The starting design is a 78-residue minibinder that lays two helices against an Rrf2 family transcriptional regulator from Chlorobiales.

Target sequence: MLKLTKKFEYGLLAIRHIASTRNGDVATAKEIAERLHISHELVSKTLQQMTKSGIISSVQGVKGGYRLNKPAADISFSEIAEALEEPIQLIECDANPSGCDAFSGCGIKQPLTKIQKRFREIFDEAKVAEIL

Starting binder sequence: GERKKKLRDIAEESLFLLPVKIAIYSKLGDIMMEEIRRLEREGSGDARRAIRVIRRLIRMEPSWLIEDYEAYRRVVAQ

Structure prediction before any mutation:
Amino acid sequence: MLKLTKKFEYGLLAIRHIASTRNGDVATAKEIAERLHISHELVSKTLQQMTKSGIISSVQGVKGGYRLNKPAADISFSEIAEALEEPIQLIECDANPSGCDAFSGCGIKQPLTKIQKRFREIFDEAKVAEIL
Amino acid sequence: GERKKKLRDIAEESLFLLPVKIAIYSKLGDIMMEEIRRLEREGSGDARRAIRVIRRLIRMEPSWLIEDYEAYRRVVAQ
């Protein structure tokens, strides 16, 4: 089934908020949770995943928070999806390459794989700068 | 105002990505239609089965897109 997950959408909105913070300031998990109206726990986990992947950096101290690790124009939607473990997929077979019973018996695997590859390329080309 | 700014803020956050989602689904639709046209030229039984699956995917409605559009309508249209 094709859809963007809520976790991926919250990741995009969180990184947009961080990217909109300028002049050396950082964005805190509390600020983002309040803006997005979601739990601080969910936001903190999302930010930690993006920090681990290198998309954002945490800043320690009294005025700590998060900032981008590279320009918004250089951060793809694919990087965010990968960091959040939210695969960009049309069908579940592609997320589990060992095999998929949904399509194993129909001989249509090649057309759907071709479509899935081109779909992923859309996300590779889409950058955070485009949603600022 | 006494109107709940919270509902507007939630709708704005949910709908901020709506143009992005529409653009993505439009490109996906184009990709799928290109593949259907290629498969129609092939004309095999496998191609016909593949076309049916792809058309079903095109007709599958992303419920989250409709929900976002309805939320937008509630906020901006009175």

All structures and binding outcomes here come from prediction, with nothing measured. The binder's first helix supplies most of the interface, running from the target's Arg35 and His37, across its hydrophobic Leu13, Phe77 and Phe123, to its Ile115 and Pro111. The second helix covers the target's Ile108, Leu112 and Leu90 and reaches its N-terminus. Each round mutates the incumbent, the best design so far.

Round 1 changes Glu34 to Asp and Asp68 to Glu. By the model's reckoning, the variant binds about as well as the starting design, which stays the incumbent. Both mutations preserve charge: residue 34 keeps its salt bridge to target Arg118, and residue 68 still sits near the like-charged target Glu9.

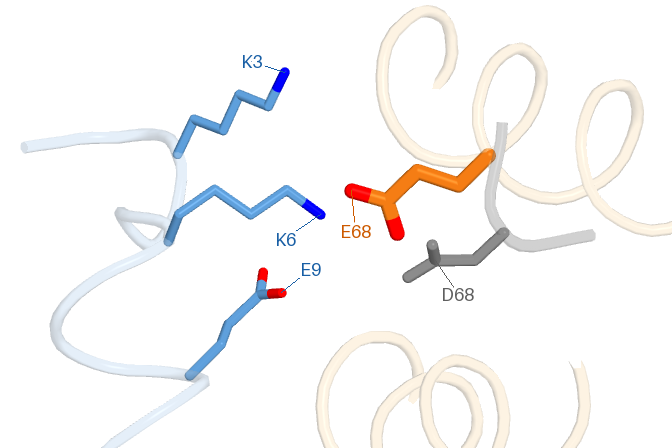
Asp68 to Glu, with the old side chain gray, the new one orange, and target Lys3, Lys6 and Glu9 blue. The close-ups each come from a single predicted structure, whose polar contacts are dashed; a bond that most other predictions lack is treated as absent in the text.

Round 2 changes Glu13 to Arg and Lys27 to Ile. If you make these mutations, predicted binding stays about level, so neither is kept. Arg13 gives up a salt bridge to target Arg35 but touches target Leu13 and hydrogen-bonds to the backbone of target Leu36, possibly an even trade. Ile27 rests on target Ile122, as the lysine does.

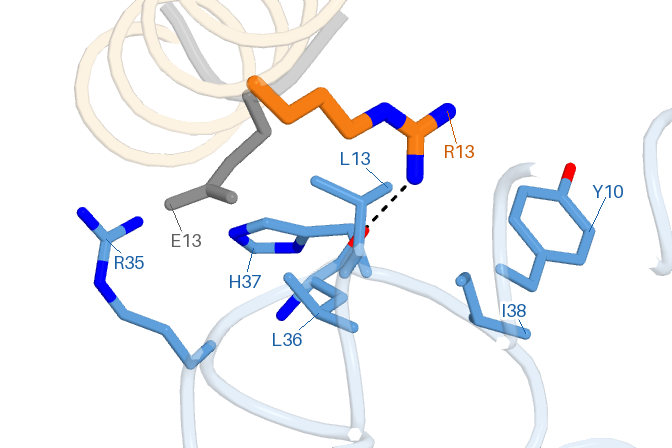
Glu13 to Arg, near target Leu13, Arg35, Leu36 and His37.

Round 3 changes Glu13 to His and Lys21 to Arg. With these, the binder is predicted to grip about the same, and the incumbent stands. His13 replaces the salt bridge to target Arg35 with packing and a hydrogen bond to that residue's backbone. Arg21 preserves the charge pair with target Glu9 but loses contact with target Leu4.

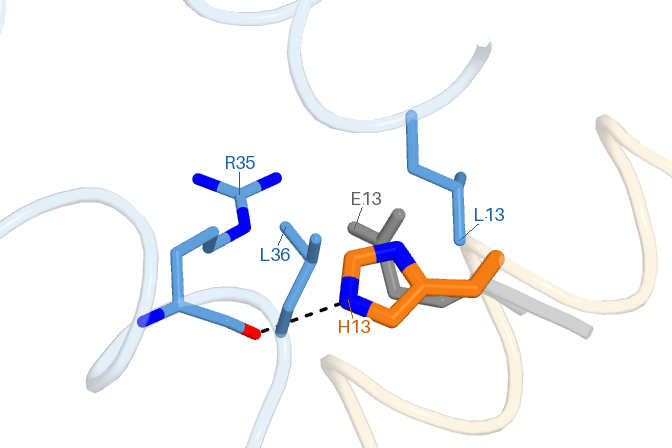
Glu13 to His, beside target Leu13, Arg35 and Leu36.

Round 4 changes Asp9 to Glu and Glu61 to Met. Predicted affinity is improved, and both carry forward. The binder's longer Glu9 reaches target His37, where the aspartate has no steady partner. Met61 makes no lasting target contact, though nearby binder Glu67 gains a salt bridge to target Lys3. Either mutation could be responsible.

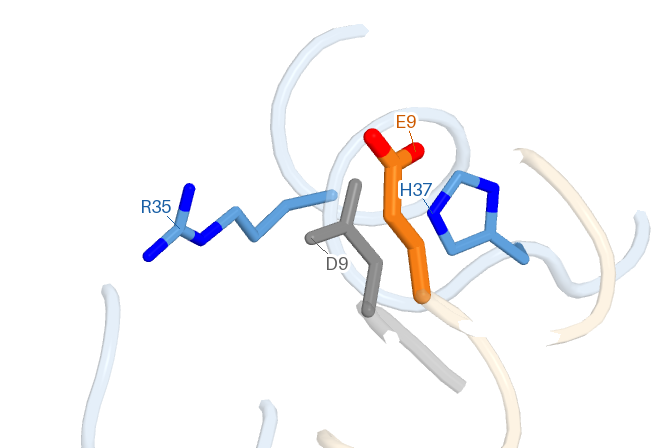
Asp9 to Glu, beside target Arg35 and His37.

Round 5 changes Glu13 to Asn and Trp64 to Phe. Should the binder carry both, its affinity is expected to rise, making this the new incumbent. Asn13 exchanges the salt bridge to target Arg35 for contact with target Leu13. Phe64 covers target Leu2 and Lys3, as the tryptophan does. Smaller side chains may fit these sites more easily, but their contributions cannot be separated.

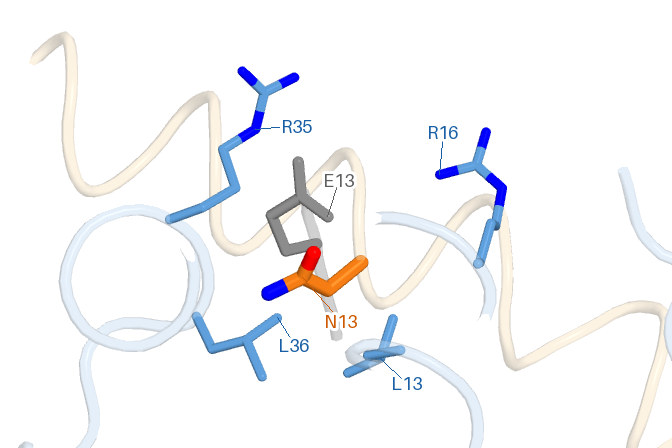
Glu13 to Asn, among target Leu13, Arg16, Arg35 and Leu36.

Round 6 changes Glu35 to Gln and Phe64 to Ile. Compared with the incumbent, the variant shows a loss of predicted affinity and is dropped. Neutral Gln35 loses the salt bridge to target Lys114 and the contact with target Pro111, a plausible cost. Ile64 still touches target Leu2 and Lys3, although without an aromatic face.

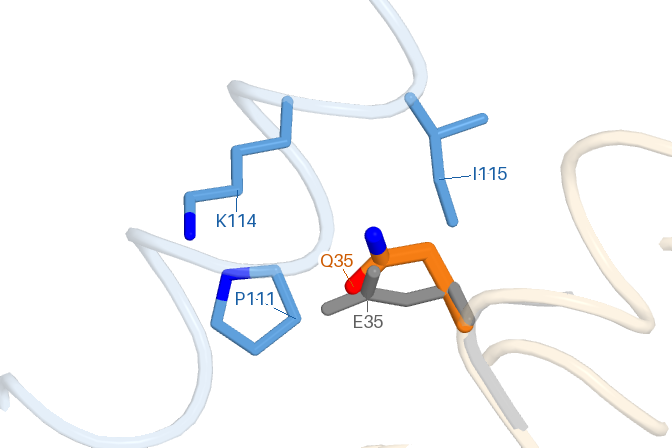
Glu35 to Gln, beside target Pro111, Lys114 and Ile115.

Round 7 changes Val20 to Ile and Phe64 to Asp. The model reckons this a weaker binder than the incumbent, which stays. Ile20 adds target Leu12 to its hydrophobic neighbours, while Asp64 keeps target Lys3 but lets go of target Leu2. A carboxylate is a poor partner for leucine, which may outweigh the added packing.

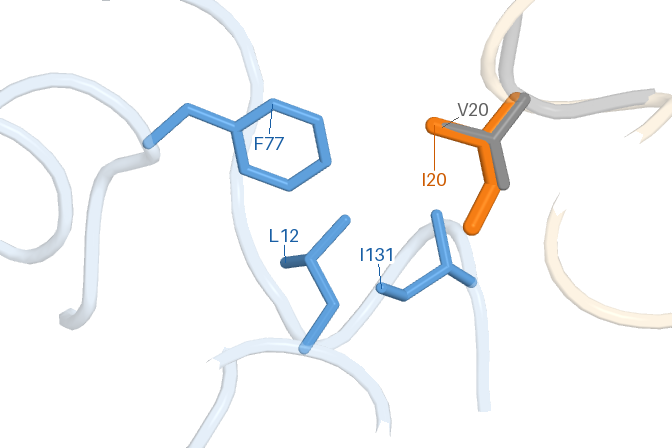
Val20 to Ile, among target Leu12, Phe77 and Ile131.

Round 8 changes Met32 to Ala and Phe64 to Tyr. Make these mutations and predicted binding goes down, so both are discarded. Ala32 scarcely reaches target Ile115, which the methionine lies against, whereas Tyr64 retains target Leu2 and Lys3. Lost hydrophobic packing is a likely explanation, though the added hydroxyl may also cost something.

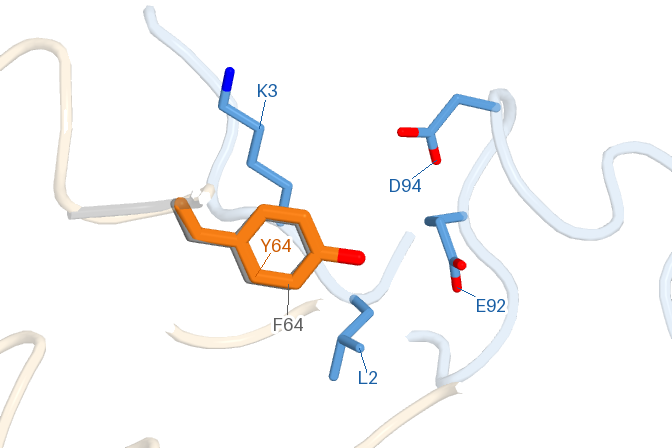
Phe64 to Tyr, near target Leu2, Lys3, Glu92 and Asp94.

Round 9 changes Lys6 to Gly and Ile24 to Phe. With this pair, the modelled grip is worse, and the incumbent holds. Gly6 nearly loses target His37, and glycine tends to loosen helices. Phe24 touches the target's Leu4, Phe119, Ile122 and Phe123 but leaves its Phe77, while binder Lys21 loses packing. The ring may be crowding its neighbours.

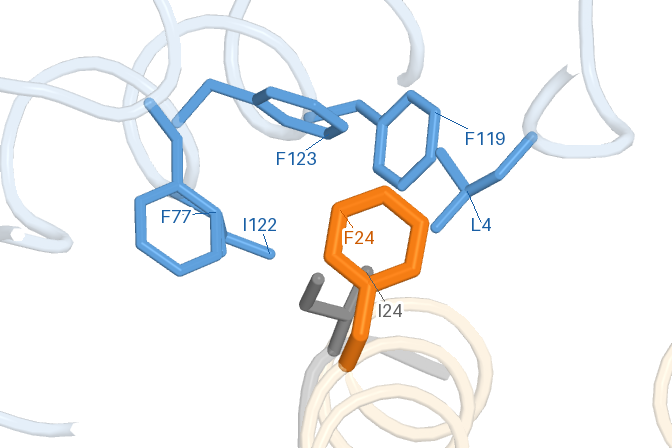
Ile24 to Phe, among target Leu4, Phe77, Phe119, Ile122 and Phe123.

Round 10 changes Phe16 to Val and Pro19 to Gln. Computed affinity is improved, and both join the incumbent. Val16 keeps target Leu13 and Arg16 while releasing target Ile131, and binder Glu12 gains a salt bridge to that arginine. Residue 19 has no steady target contact in either form. Removing proline may regularize the helix, or valine may leave room for the new bridge.

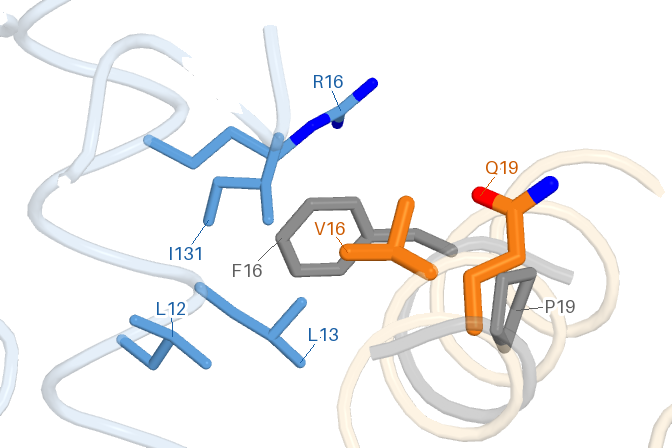
Phe16 to Val and Pro19 to Gln, with target Leu12, Leu13, Arg16 and Ile131.

Round 11 changes the binder's Glu9 to Lys and Ile24 to Gln. Should it carry these, its affinity is predicted to fall, so neither is adopted. Lys9 loses the hydrogen bond to target His37 and puts positive charge beside target Arg35. Gln24 keeps the same neighbours, target Phe77, Ile122 and Phe123, but brings a polar amide among them. Either mismatch could matter.

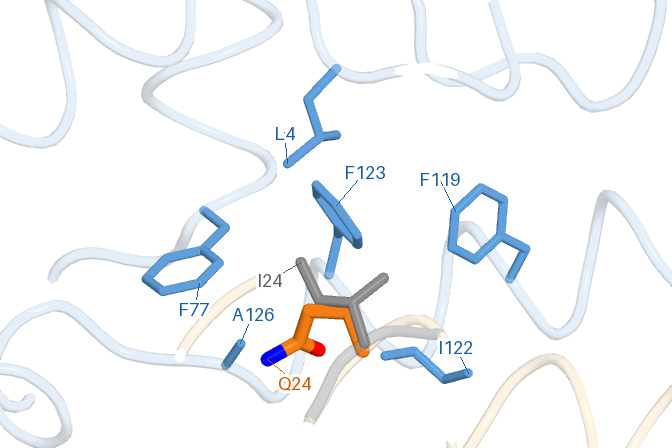
Ile24 to Gln, among target Phe77, Phe119, Ile122 and Phe123.

Round 12 changes Leu28 to Val and Ala50 to Phe. Against the incumbent, the variant shows a loss of computed affinity and is set aside. Val28 still meets target Phe119. Phe50 keeps target Pro111 but trades target Ile108 for Leu112, and binder Asp46 parts from target Gly107, suggesting that the ring nudges the second helix aside.

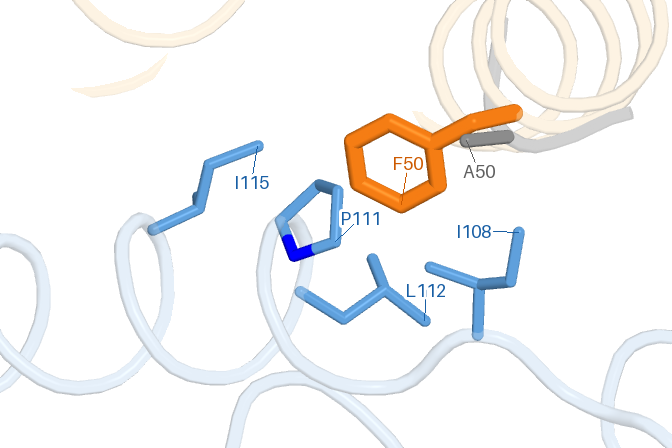
Ala50 to Phe, near target Ile108, Pro111, Leu112 and Ile115.

Round 13 changes Tyr25 to Trp and Leu39 to Trp. By the model's reckoning, this is a far weaker binder, and the incumbent remains. Tyr25 lies against target Leu2 and hydrogen-bonds to the backbone of target Leu2 and Leu4. Trp25 holds no steady contact, while Trp39 retains target Pro111. The indole probably cannot reproduce the geometry of the tyrosine hydroxyl.

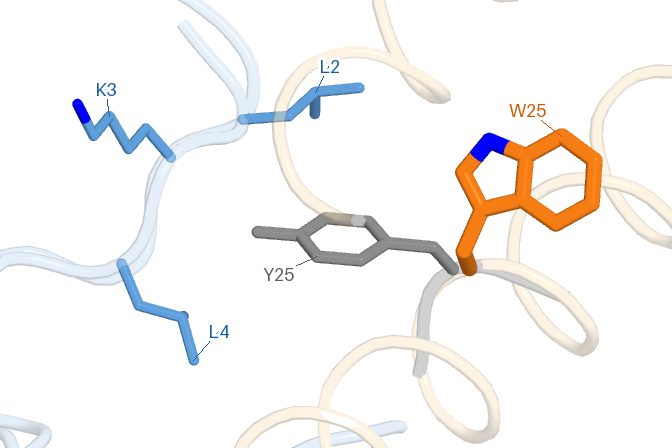
Tyr25 to Trp, beside target Leu2, Lys3 and Leu4.

Round 14 changes Lys27 to Ile and Asp46 to Tyr. If you make both, predicted binding stays roughly put, and the incumbent is unchanged. Ile27 again keeps target Ile122. Tyr46 hydrogen-bonds to the backbone of target Gly107 and spreads onto target Ile108 and Pro111. The contacts do not explain why this brings no gain.

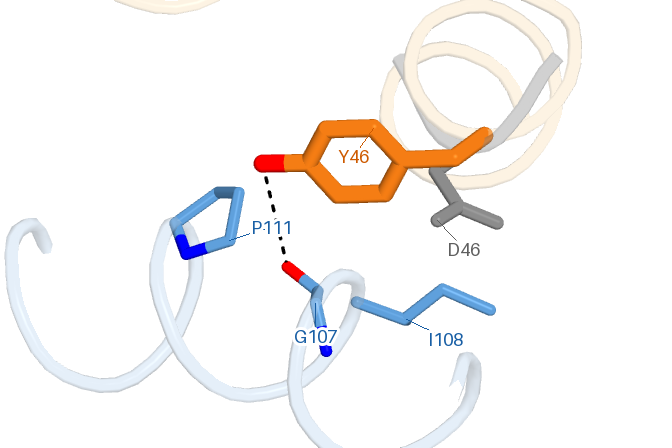
Asp46 to Tyr, beside target Gly107, Ile108 and Pro111.

Round 15 changes Lys21 to Asp and Tyr25 to Ile. With these, the binder is predicted to grip far worse, and both are rejected. Asp21 forfeits the salt bridge to target Glu9, whose charge it now shares, and only grazes target Leu4. Ile25 has no hydroxyl to offer the target backbone and loses target Leu2. Two neighbouring attachments thus disappear together.

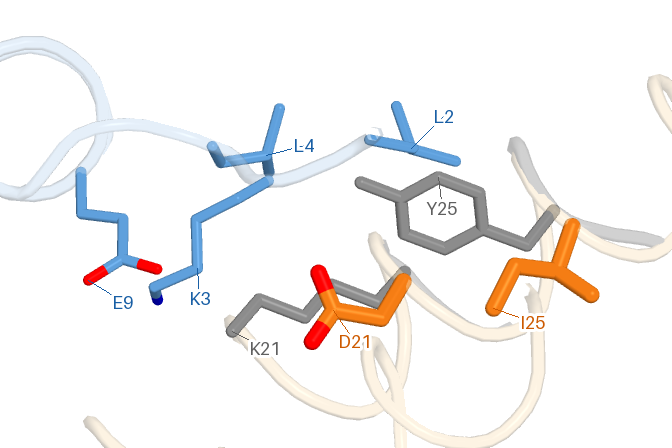
Tyr25 to Ile and Lys21 to Asp, with target Leu2, Lys3, Leu4 and Glu9.

Round 16 changes Tyr25 to Val and Ile31 to Val. Predicted affinity is compromised, so the incumbent stays. Val25 loses the tyrosine's hydrogen bonds and packing at the target's N-terminus. The shorter Val31 keeps target Ile115 and Arg118 but no longer reaches target Ile122. Both losses may contribute.

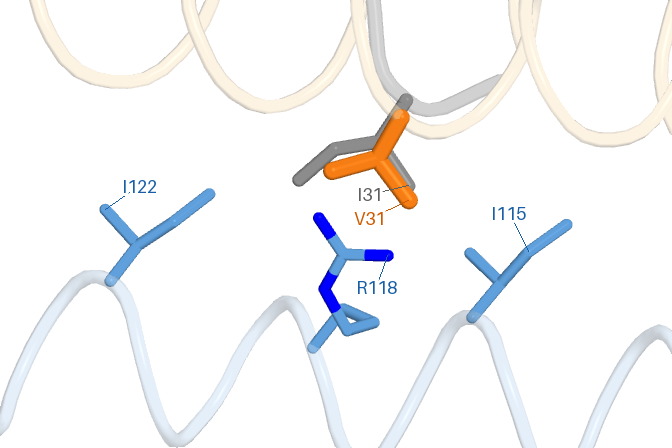
Ile31 to Val, beside target Ile115, Arg118 and Ile122.

Round 17 changes Tyr25 to Asp and Glu34 to Ala. Should the binder carry these, its affinity is expected to fall sharply, and neither is kept. Asp25 merely brushes target Met1 and Leu2 and lacks the backbone hydrogen bonds, suggesting that polarity without reach is insufficient. Ala34 also removes the salt bridge to target Arg118.

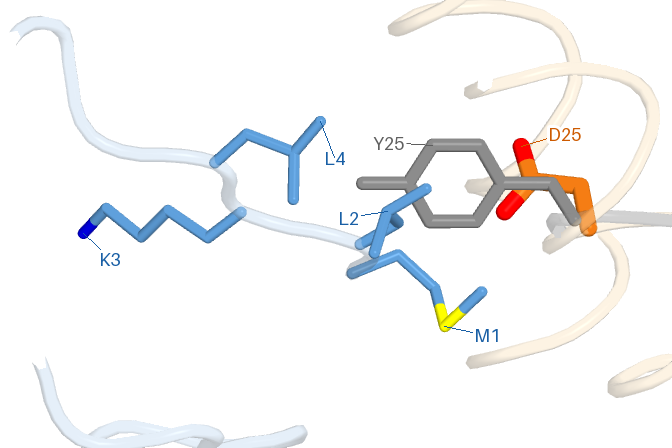
Tyr25 to Asp, near target Met1, Leu2, Lys3 and Leu4.

The best design overall is the incumbent from round 10, carrying Glu9, Asn13, Val16, Gln19, Met61 and Phe64. It is predicted to bind far better than the start, with a confidently modelled interface.

Final binder sequence: GERKKKLREIAENSLVLLQVKIAIYSKLGDIMMEEIRRLEREGSGDARRAIRVIRRLIRMMPSFLIEDYEAYRRVVAQ

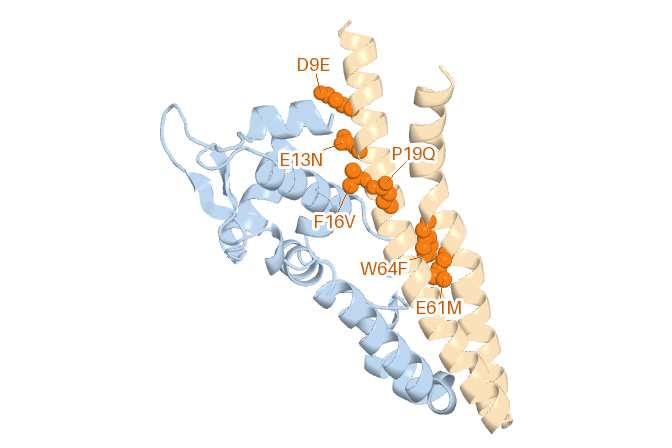
The final complex, with the target pale blue, the binder pale orange, and side chains that differ from the start as orange spheres.

The predictions favor a binder that holds the target's N-terminal backbone through Tyr25. Every replacement tried loses those hydrogen bonds and lowers predicted binding, usually by a large margin, although all mutations come in pairs and no single effect is isolated. Along the target's hydrophobic surface, they favor the binder's medium-sized nonpolar Val20, Ile24, Leu28, Ile31 and Met32, with small Ala50 against target Pro111 and Phe64 over target Leu2.

Around this core, the favored charges are complementary: binder Lys21 meets target Glu9, and binder Glu12, Glu34 and Glu35 meet target Arg16, Arg118 and Lys114, respectively. Early in the first helix, the predictions prefer glutamate at position 9 for target His37, compact Asn13 and Val16, and glutamine over proline at 19. They argue against large rings at binder positions 24 and 50, a polar residue at 24, reversed charges at 9 and 21, and trimming the side chains at 28, 31 and 32. Added contacts alone do not reliably raise predicted affinity.